Scientist: What is the target, and where is the binder meant to sit?

Colleague: It is a response regulator from Dactylosporangium, possibly just one domain of it. The site is mostly loop, drawn largely from the two ends of the chain.

Scientist: Here is the target sequence: MNGDGPPELARILFVEDDSGDVAFTLDEFREHRLRNEVTVIGDGLAAIDYLERRGEHAQAPTPDIVLLDLNLPGVDGRVVLDRILNNPRLTDLTVVVLTSSPLEEQMLRDFGVPTEHFFRKPVDFAQLAKLINGIDRYYLVIDRLTEE

And here is the starting design, an 83-residue minibinder: PIYVTIPLLVAGVLIPVILDEDFYKRLSDEEKRKIYDKAKEIAEEFKEEGLAKDGDEAEMWVMEDGRVYARSPDGQMFHYRLR

A model of the two together, with the target as the first chain:
């Protein structure tokens, strides 16, 4: 216990282009009073730039977890995933692949996609909390401030 | 930074309260009571919501700026203010 340091809030990157899926997920986070920072990017190339801190993202904080929908406009989401997994500066980044169906998840596992985590959309708050709070030192934090 | 742990038993729940050693040394008796009262409030809230039972262990961090983080026995993390 001594020397572990205070709790740190996980930074969440949510890569999803579907505005309905984004709105639903963010509404669920708001309903649970999520305190964590969530950054939403709807474009695969922009997500790569963000993670590599290029261009307008040069000052972007490095996230602790990325929720990645592979169905993105412009660039194949599997290219985004491969770029993340081959970046030595992102070795501590937890990658969760978002899927639309059990069939899609099985196909990705058969491809040997090297992530341990698949969430089926819509993103479930309890499932996300269980994952994040299982990662050492980083937490999904629920705000209990009342009217102050 | 060096952290101290003050084990409290409040409302039947064991709550180790963790804070900076220098901050702890500067606390007045009234401030220590506020921390105890917040721990009790959190323990009672956790029990009311089914997050804790008698004999369970939670965890509480108190920051110098008044932020409080409390972990329920099932591992959920909550943010409060000491005030």
């Amino acid at each position: 216990m001594n020397g572990d340091g205070p709790p740190e809030l996980a930074r969440i990157l949510f890569v999803e282009d579907d505005s309905g899926d984004v709105a639903f997920t963010l509404d669920e986070f708001r309903e649970h009073r999520l305190r964590n920072e969530v950054t939403v990017i709807g474009d695969g190339l922009a997500a790569i730039d963000y993670l590599e801190r290029r261009g307008e993202h040069a000052q972007a904080p490095t996230p602790d977890i990325v929720l990645l929908d592979l169905n993105l406009p412009g660039v194949d989401g599997r290219v985004v995933l491969d770029r993340i997994l081959n970046n030595p500066r992102l070795t501590d980044l937890t990658v969760v692949v978002l899927t639309s169906s059990p069939l899609e998840e099985q196909m990705l596992r058969d491809f040997g996609v090297p992530t341990e985590h698949f969430f089926r959309k819509p993103v479930d708050f309890a499932q996300l909390a269980k994952l994040i709070n299982g990662i050492d030192r980083y937490y999904l934090v629920i705000d209990r401030l009342t009217e102050e | 930074p060096i952290y101290v742990t003050i084990p409290l038993l409040v409302a039947g729940v064991l709550i180790p309260v963790i804070l900076d050693e220098d901050f702890y040394k500067r606390l007045s008796d009234e401030e220590k009571r506020k921390i105890y009262d917040k721990a009790k409030e959190i323990a009672e809230e956790f029990k009311e919501e089914g997050l804790a039972k008698d004999g369970d262990e939670a965890e509480m961090w108190v920051m110098e700026d008044g932020r409080v983080y409390a972990r329920s026995p099932d591992g959920q993390m909550f943010h409060y203010r000491l005030r």

Colleague: All structures and effects on binding here come from computational prediction, and none is measured. Each design is compared with the incumbent, the best so far.

Scientist: What does Y3Q do, in the binder's first strand?

Colleague: It is disfavored by the calculation. Y3 lies against the target's G5 and P6, and with glutamine the complex has no reliable pose. Glycine and proline make good surfaces for an aromatic ring, which a flexible amide probably cannot replace.

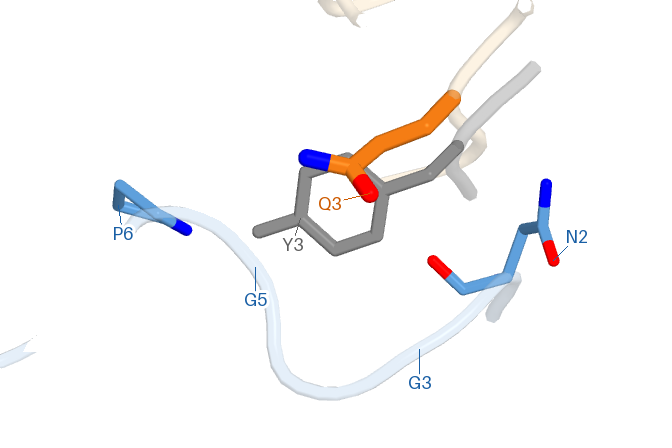
Y3Q beside target N2, G3, G5 and P6, with the old side chain gray, the new one orange and target residues blue. Only one of the repeated predictions is pictured each time, with dashes for its possible hydrogen bonds; the description keeps to bonds found in a majority of the models.

Scientist: And H79Q, in the fifth strand?

Colleague: The calculation is indifferent, so the incumbent stays. H79 hydrogen-bonds to target R35 and D143 and touches R35 and L145. Glutamine loses those contacts but keeps the backbone hydrogen bonds to target I142 and R144. That suggests the backbone pairing matters more than histidine's side chain.

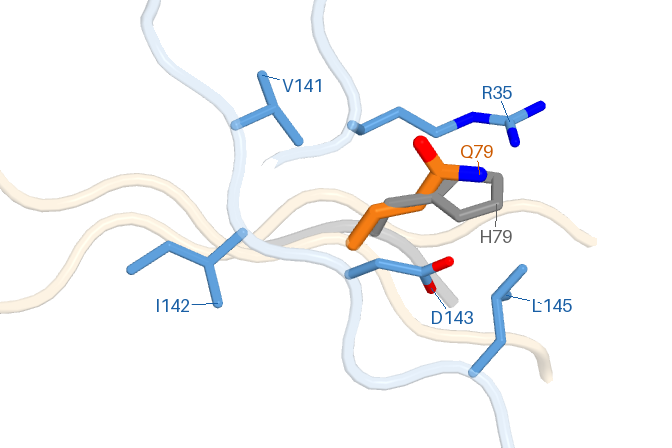
H79Q with target R35, V141, I142, D143 and L145.

Scientist: What about Y69L, in the fourth strand?

Colleague: The calculation disfavors it. Y69 covers a nonpolar patch formed by target P7, L9 and V141, whereas the leucine design cannot be placed with confidence. Leucine is hydrophobic too, but may lack the reach and flat face to span that patch.

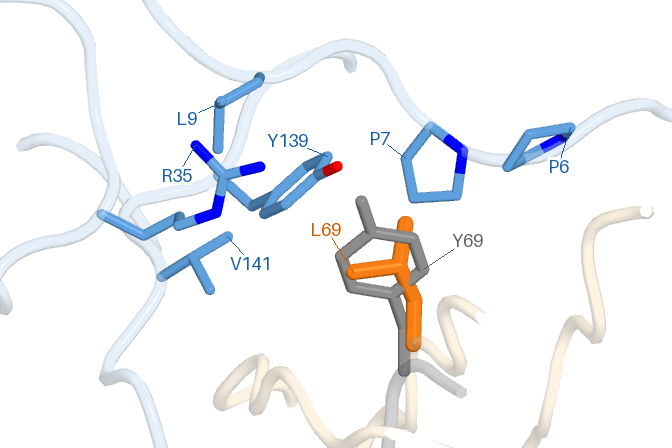
Y69L with target P6, P7, L9, R35, Y139 and V141.

Scientist: How does F78I fare, in the fifth strand?

Colleague: It is disfavored. F78 rests on target I142 and R144, and with isoleucine the binding mode becomes uncertain. A shorter side chain, branched next to the backbone, may fit poorly across those residues.

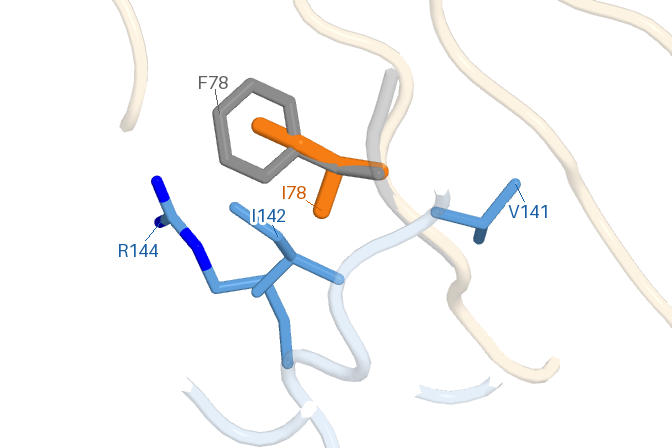
F78I with target V141, I142 and R144.

Scientist: And V4H, in the first strand?

Colleague: The calculation has no preference, and valine stays. Neither residue makes a lasting contact with the target, which fits the lack of change.

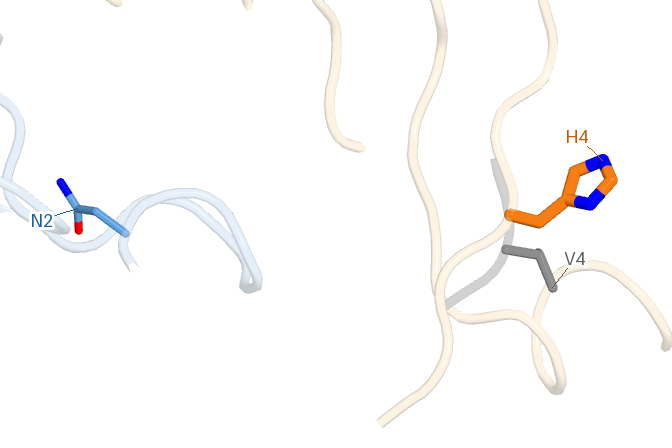
V4H with target N2.

Scientist: What happens with G75N, in the fifth strand?

Colleague: It is favored by the calculation and becomes the incumbent. G75 only grazes N133, in a target helix. N75 hydrogen-bonds to N133 through its own backbone, and its side chain bonds to the backbone of N133. The small amide plausibly anchors this end of the strand.

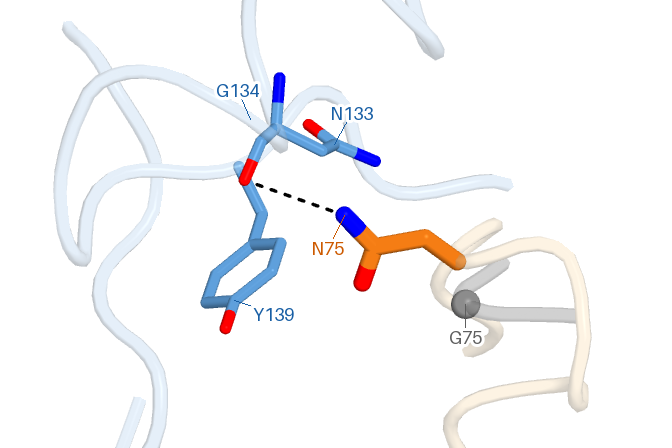
G75N with target N133, G134 and Y139.

Scientist: How about E49K, in the binder's second helix?

Colleague: The calculation strongly disfavors it. Binder E49 and E45 both form salt bridges with target R144, and no dependable pose emerges with lysine. Reversing the charge likely turns an attraction to the arginine into repulsion.

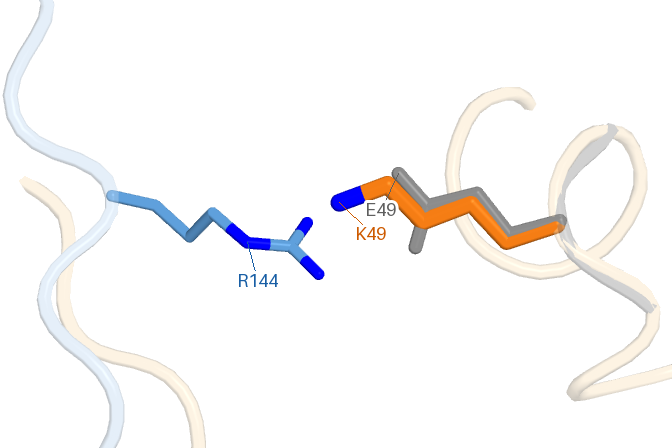
E49K laid onto the earlier design's pose, with target R144.

Scientist: And Q76I, in the fifth strand?

Colleague: That one is disfavored. Q76 only brushes target A126, N133 and I142, yet the isoleucine design has no well-defined placement. Such light contacts do not explain the result.

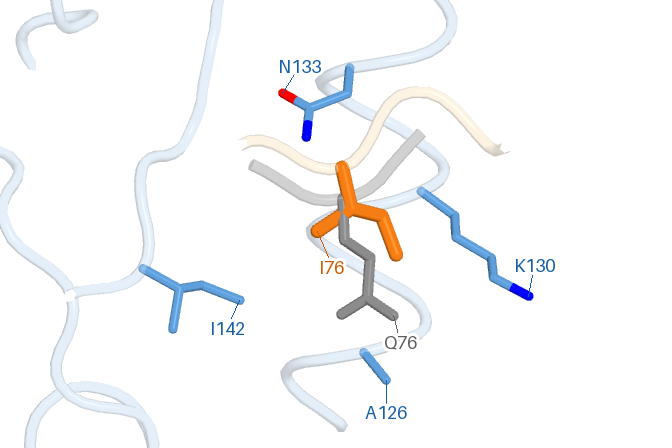
Q76I with target A126, K130, N133 and I142.

Scientist: What does M63Q do, in the third strand?

Colleague: It is neither favored nor disfavored, so methionine remains. Glutamine sits against target P6 as methionine does, perhaps because their lengths are similar. Nearby, binder Y3 picks up target D4, and binder W61 trades packing on target G5 for a hydrogen bond to its backbone.

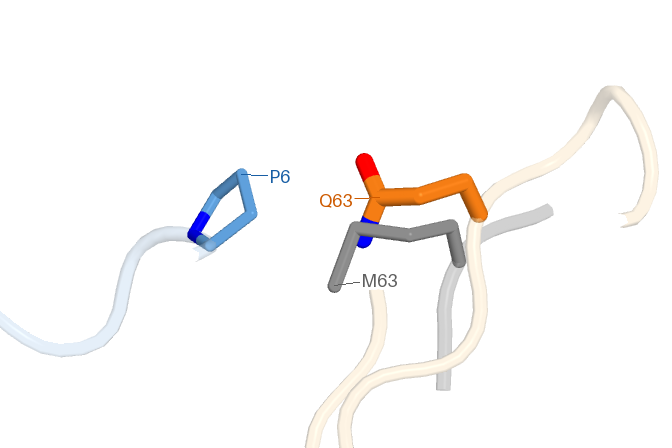
M63Q with target P6.

Scientist: What about H79Y?

Colleague: The calculation strongly favors it, and it joins N75 in the incumbent. Tyrosine keeps the backbone pairing, the hydrogen bond to target R35, and the packing on R35 and L145. It lies against target D143, where histidine makes a hydrogen bond. The larger ring may fill this space better, although the modest shift in contacts only partly explains so large a gain.

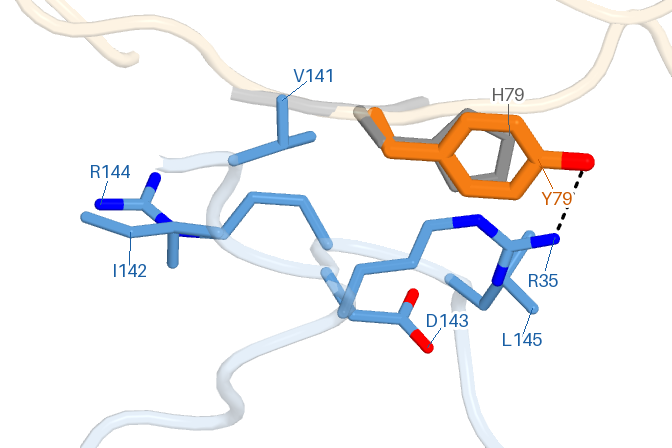
H79Y with target R35, V141, I142, D143, R144 and L145.

Scientist: And F78M?

Colleague: It comes out level, so phenylalanine stays. Methionine retains the packing on target I142 and R144. Taken with the isoleucine design, this suggests that nonpolar reach matters here and a ring is optional.

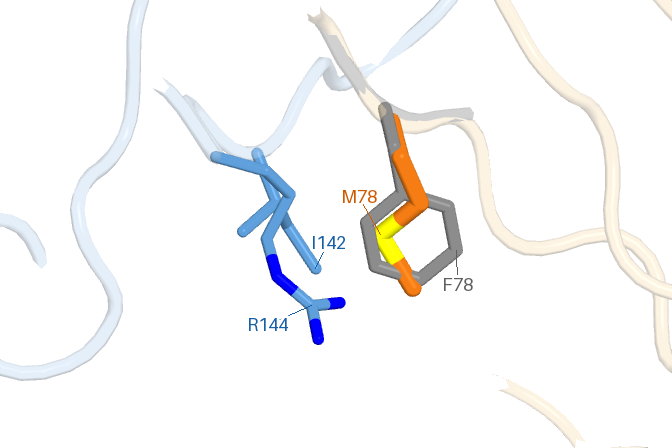
F78M with target I142 and R144.

Scientist: How does Y80E fare, further along that strand?

Colleague: It is heavily disfavored by the calculation. Glutamate touches target R144 as tyrosine does, but forms no salt bridge, and binder Y79 and R81 both lose contact with target L145. The ring may steady this end of the interface, and another acid could be unwelcome where binder E45 and E49 already engage R144.

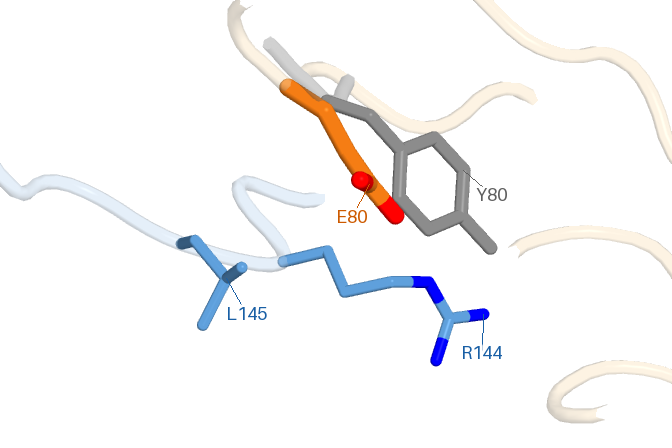
Y80E with target R144 and L145.

Scientist: What happens with Y79D?

Colleague: The calculation disfavors it by a wide margin. Aspartate keeps the backbone pairing and gains a salt bridge with target R35, a contact with V141 and a hydrogen bond to the backbone of R144. However, it puts a negative charge close to target D143, where tyrosine packs. Repulsion and the loss of the ring probably outweigh those gains.

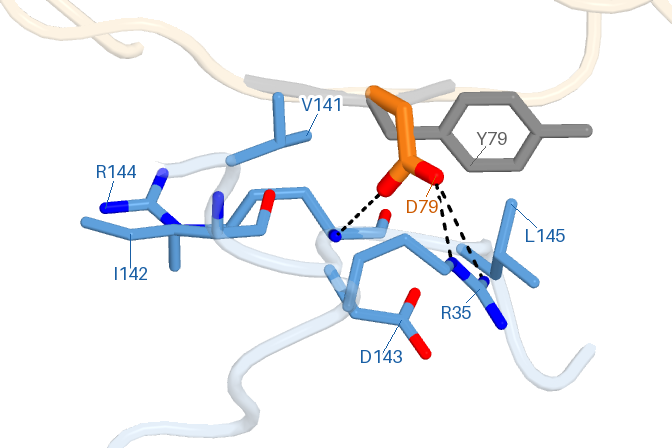
Y79D with target R35, V141, I142, D143, R144 and L145.

Scientist: And N75G, restoring the starting residue?

Colleague: It is strongly disfavored. Glycine keeps its backbone hydrogen bond to target N133, but has no side chain to bond with that residue's backbone. This supports a role for the asparagine amide, even with Y79 present.

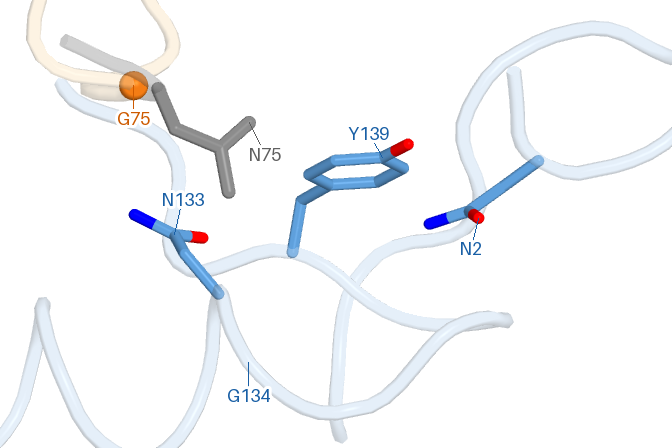
N75G with target N2, N133, G134 and Y139.

Scientist: What about Y3W?

Colleague: The calculation favors it, making this design the incumbent. Tryptophan covers target G5 and P6 as tyrosine does, and extends to D4. Binder W61 switches from packing on G5 to hydrogen-bonding with its backbone, while binder Y69 loses touch with target V141. The broader ring is the likelier benefit, since the same W61 switch accompanies M63Q without a gain.

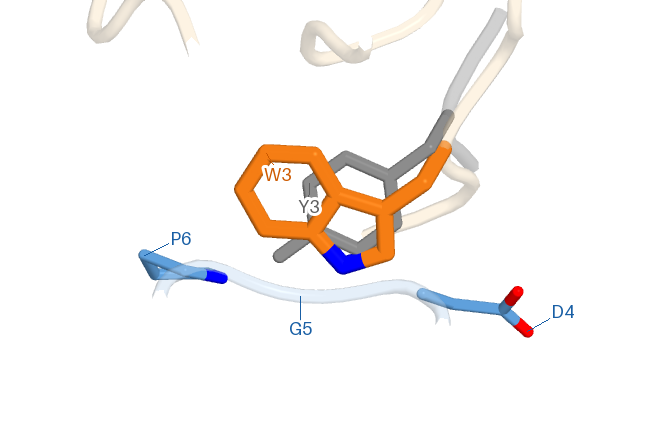
Y3W with target D4, G5 and P6.

Scientist: How does E59I do, in the third strand?

Colleague: It is sharply disfavored by the calculation. Neither residue holds a steady contact with the target, but binder R71 loses its salt bridge with target D136. New contacts from binder W61 to target M1 and from binder Y69 to target V141 do not compensate. E59 may help position R71 from the neighboring strand, though that is an inference.

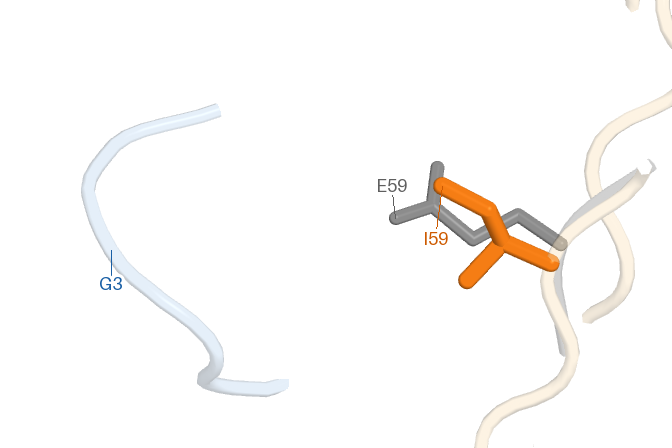
E59I with target G3.

Scientist: And M63N?

Colleague: The calculation disfavors it. Methionine rests on target P6, which asparagine hardly reaches, although binder W61 and Y69 regain their packing on target G5 and V141, respectively. Since glutamine is tolerated here, length seems to matter more than polarity.

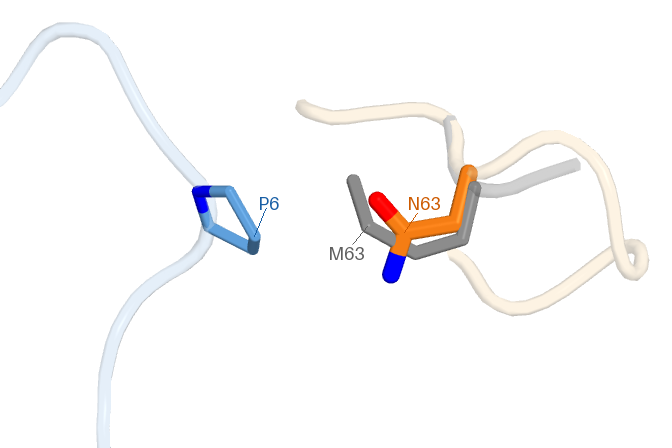
M63N with target P6.

Scientist: Which design is best overall?

Colleague: The one carrying Y3W+G75N+H79Y. The calculation strongly favors it over the start, and its interface is predicted with confidence. Its sequence is: PIWVTIPLLVAGVLIPVILDEDFYKRLSDEEKRKIYDKAKEIAEEFKEEGLAKDGDEAEMWVMEDGRVYARSPDNQMFYYRLR

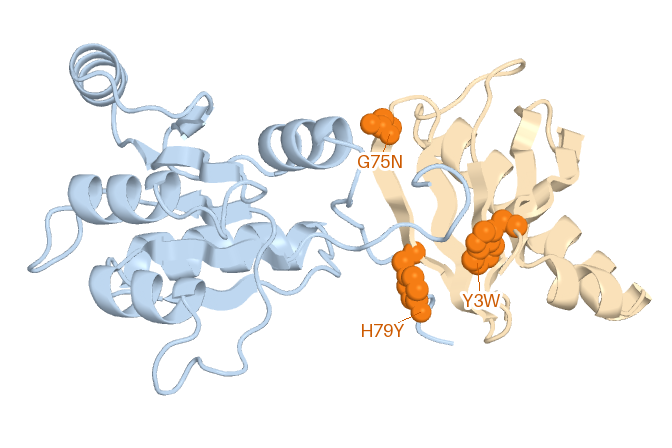
The whole final complex, with the target pale blue, the binder pale orange and the side chains that differ from the start as orange spheres.

Scientist: So what does this target want from a binder?

Colleague: The predictions favor a strand that pairs its backbone with target I142 and R144, through binder M77 and Y79. Along that strand, they prefer asparagine at 75 to bond with target N133, phenylalanine or methionine at 78, tyrosine at 79 beside target R35 and D143, and tyrosine at 80 against R144.

They also favor aromatic cover for the target's proline-rich N-terminal loop, from binder W3, W61 and Y69, with a side chain at 63 long enough to reach P6. The charge pairs to keep are binder E45 and E49 with target R144, and binder R71 with target D136, perhaps supported by binder E59.

The predictions argue against a positive charge at binder position 49, acids at 79 or 80, glycine at 75, asparagine at 63, and giving up the rings at 3 or 69. Isoleucine is disfavored at 59, 76 and 78, so even a position with little target contact may not be free to change.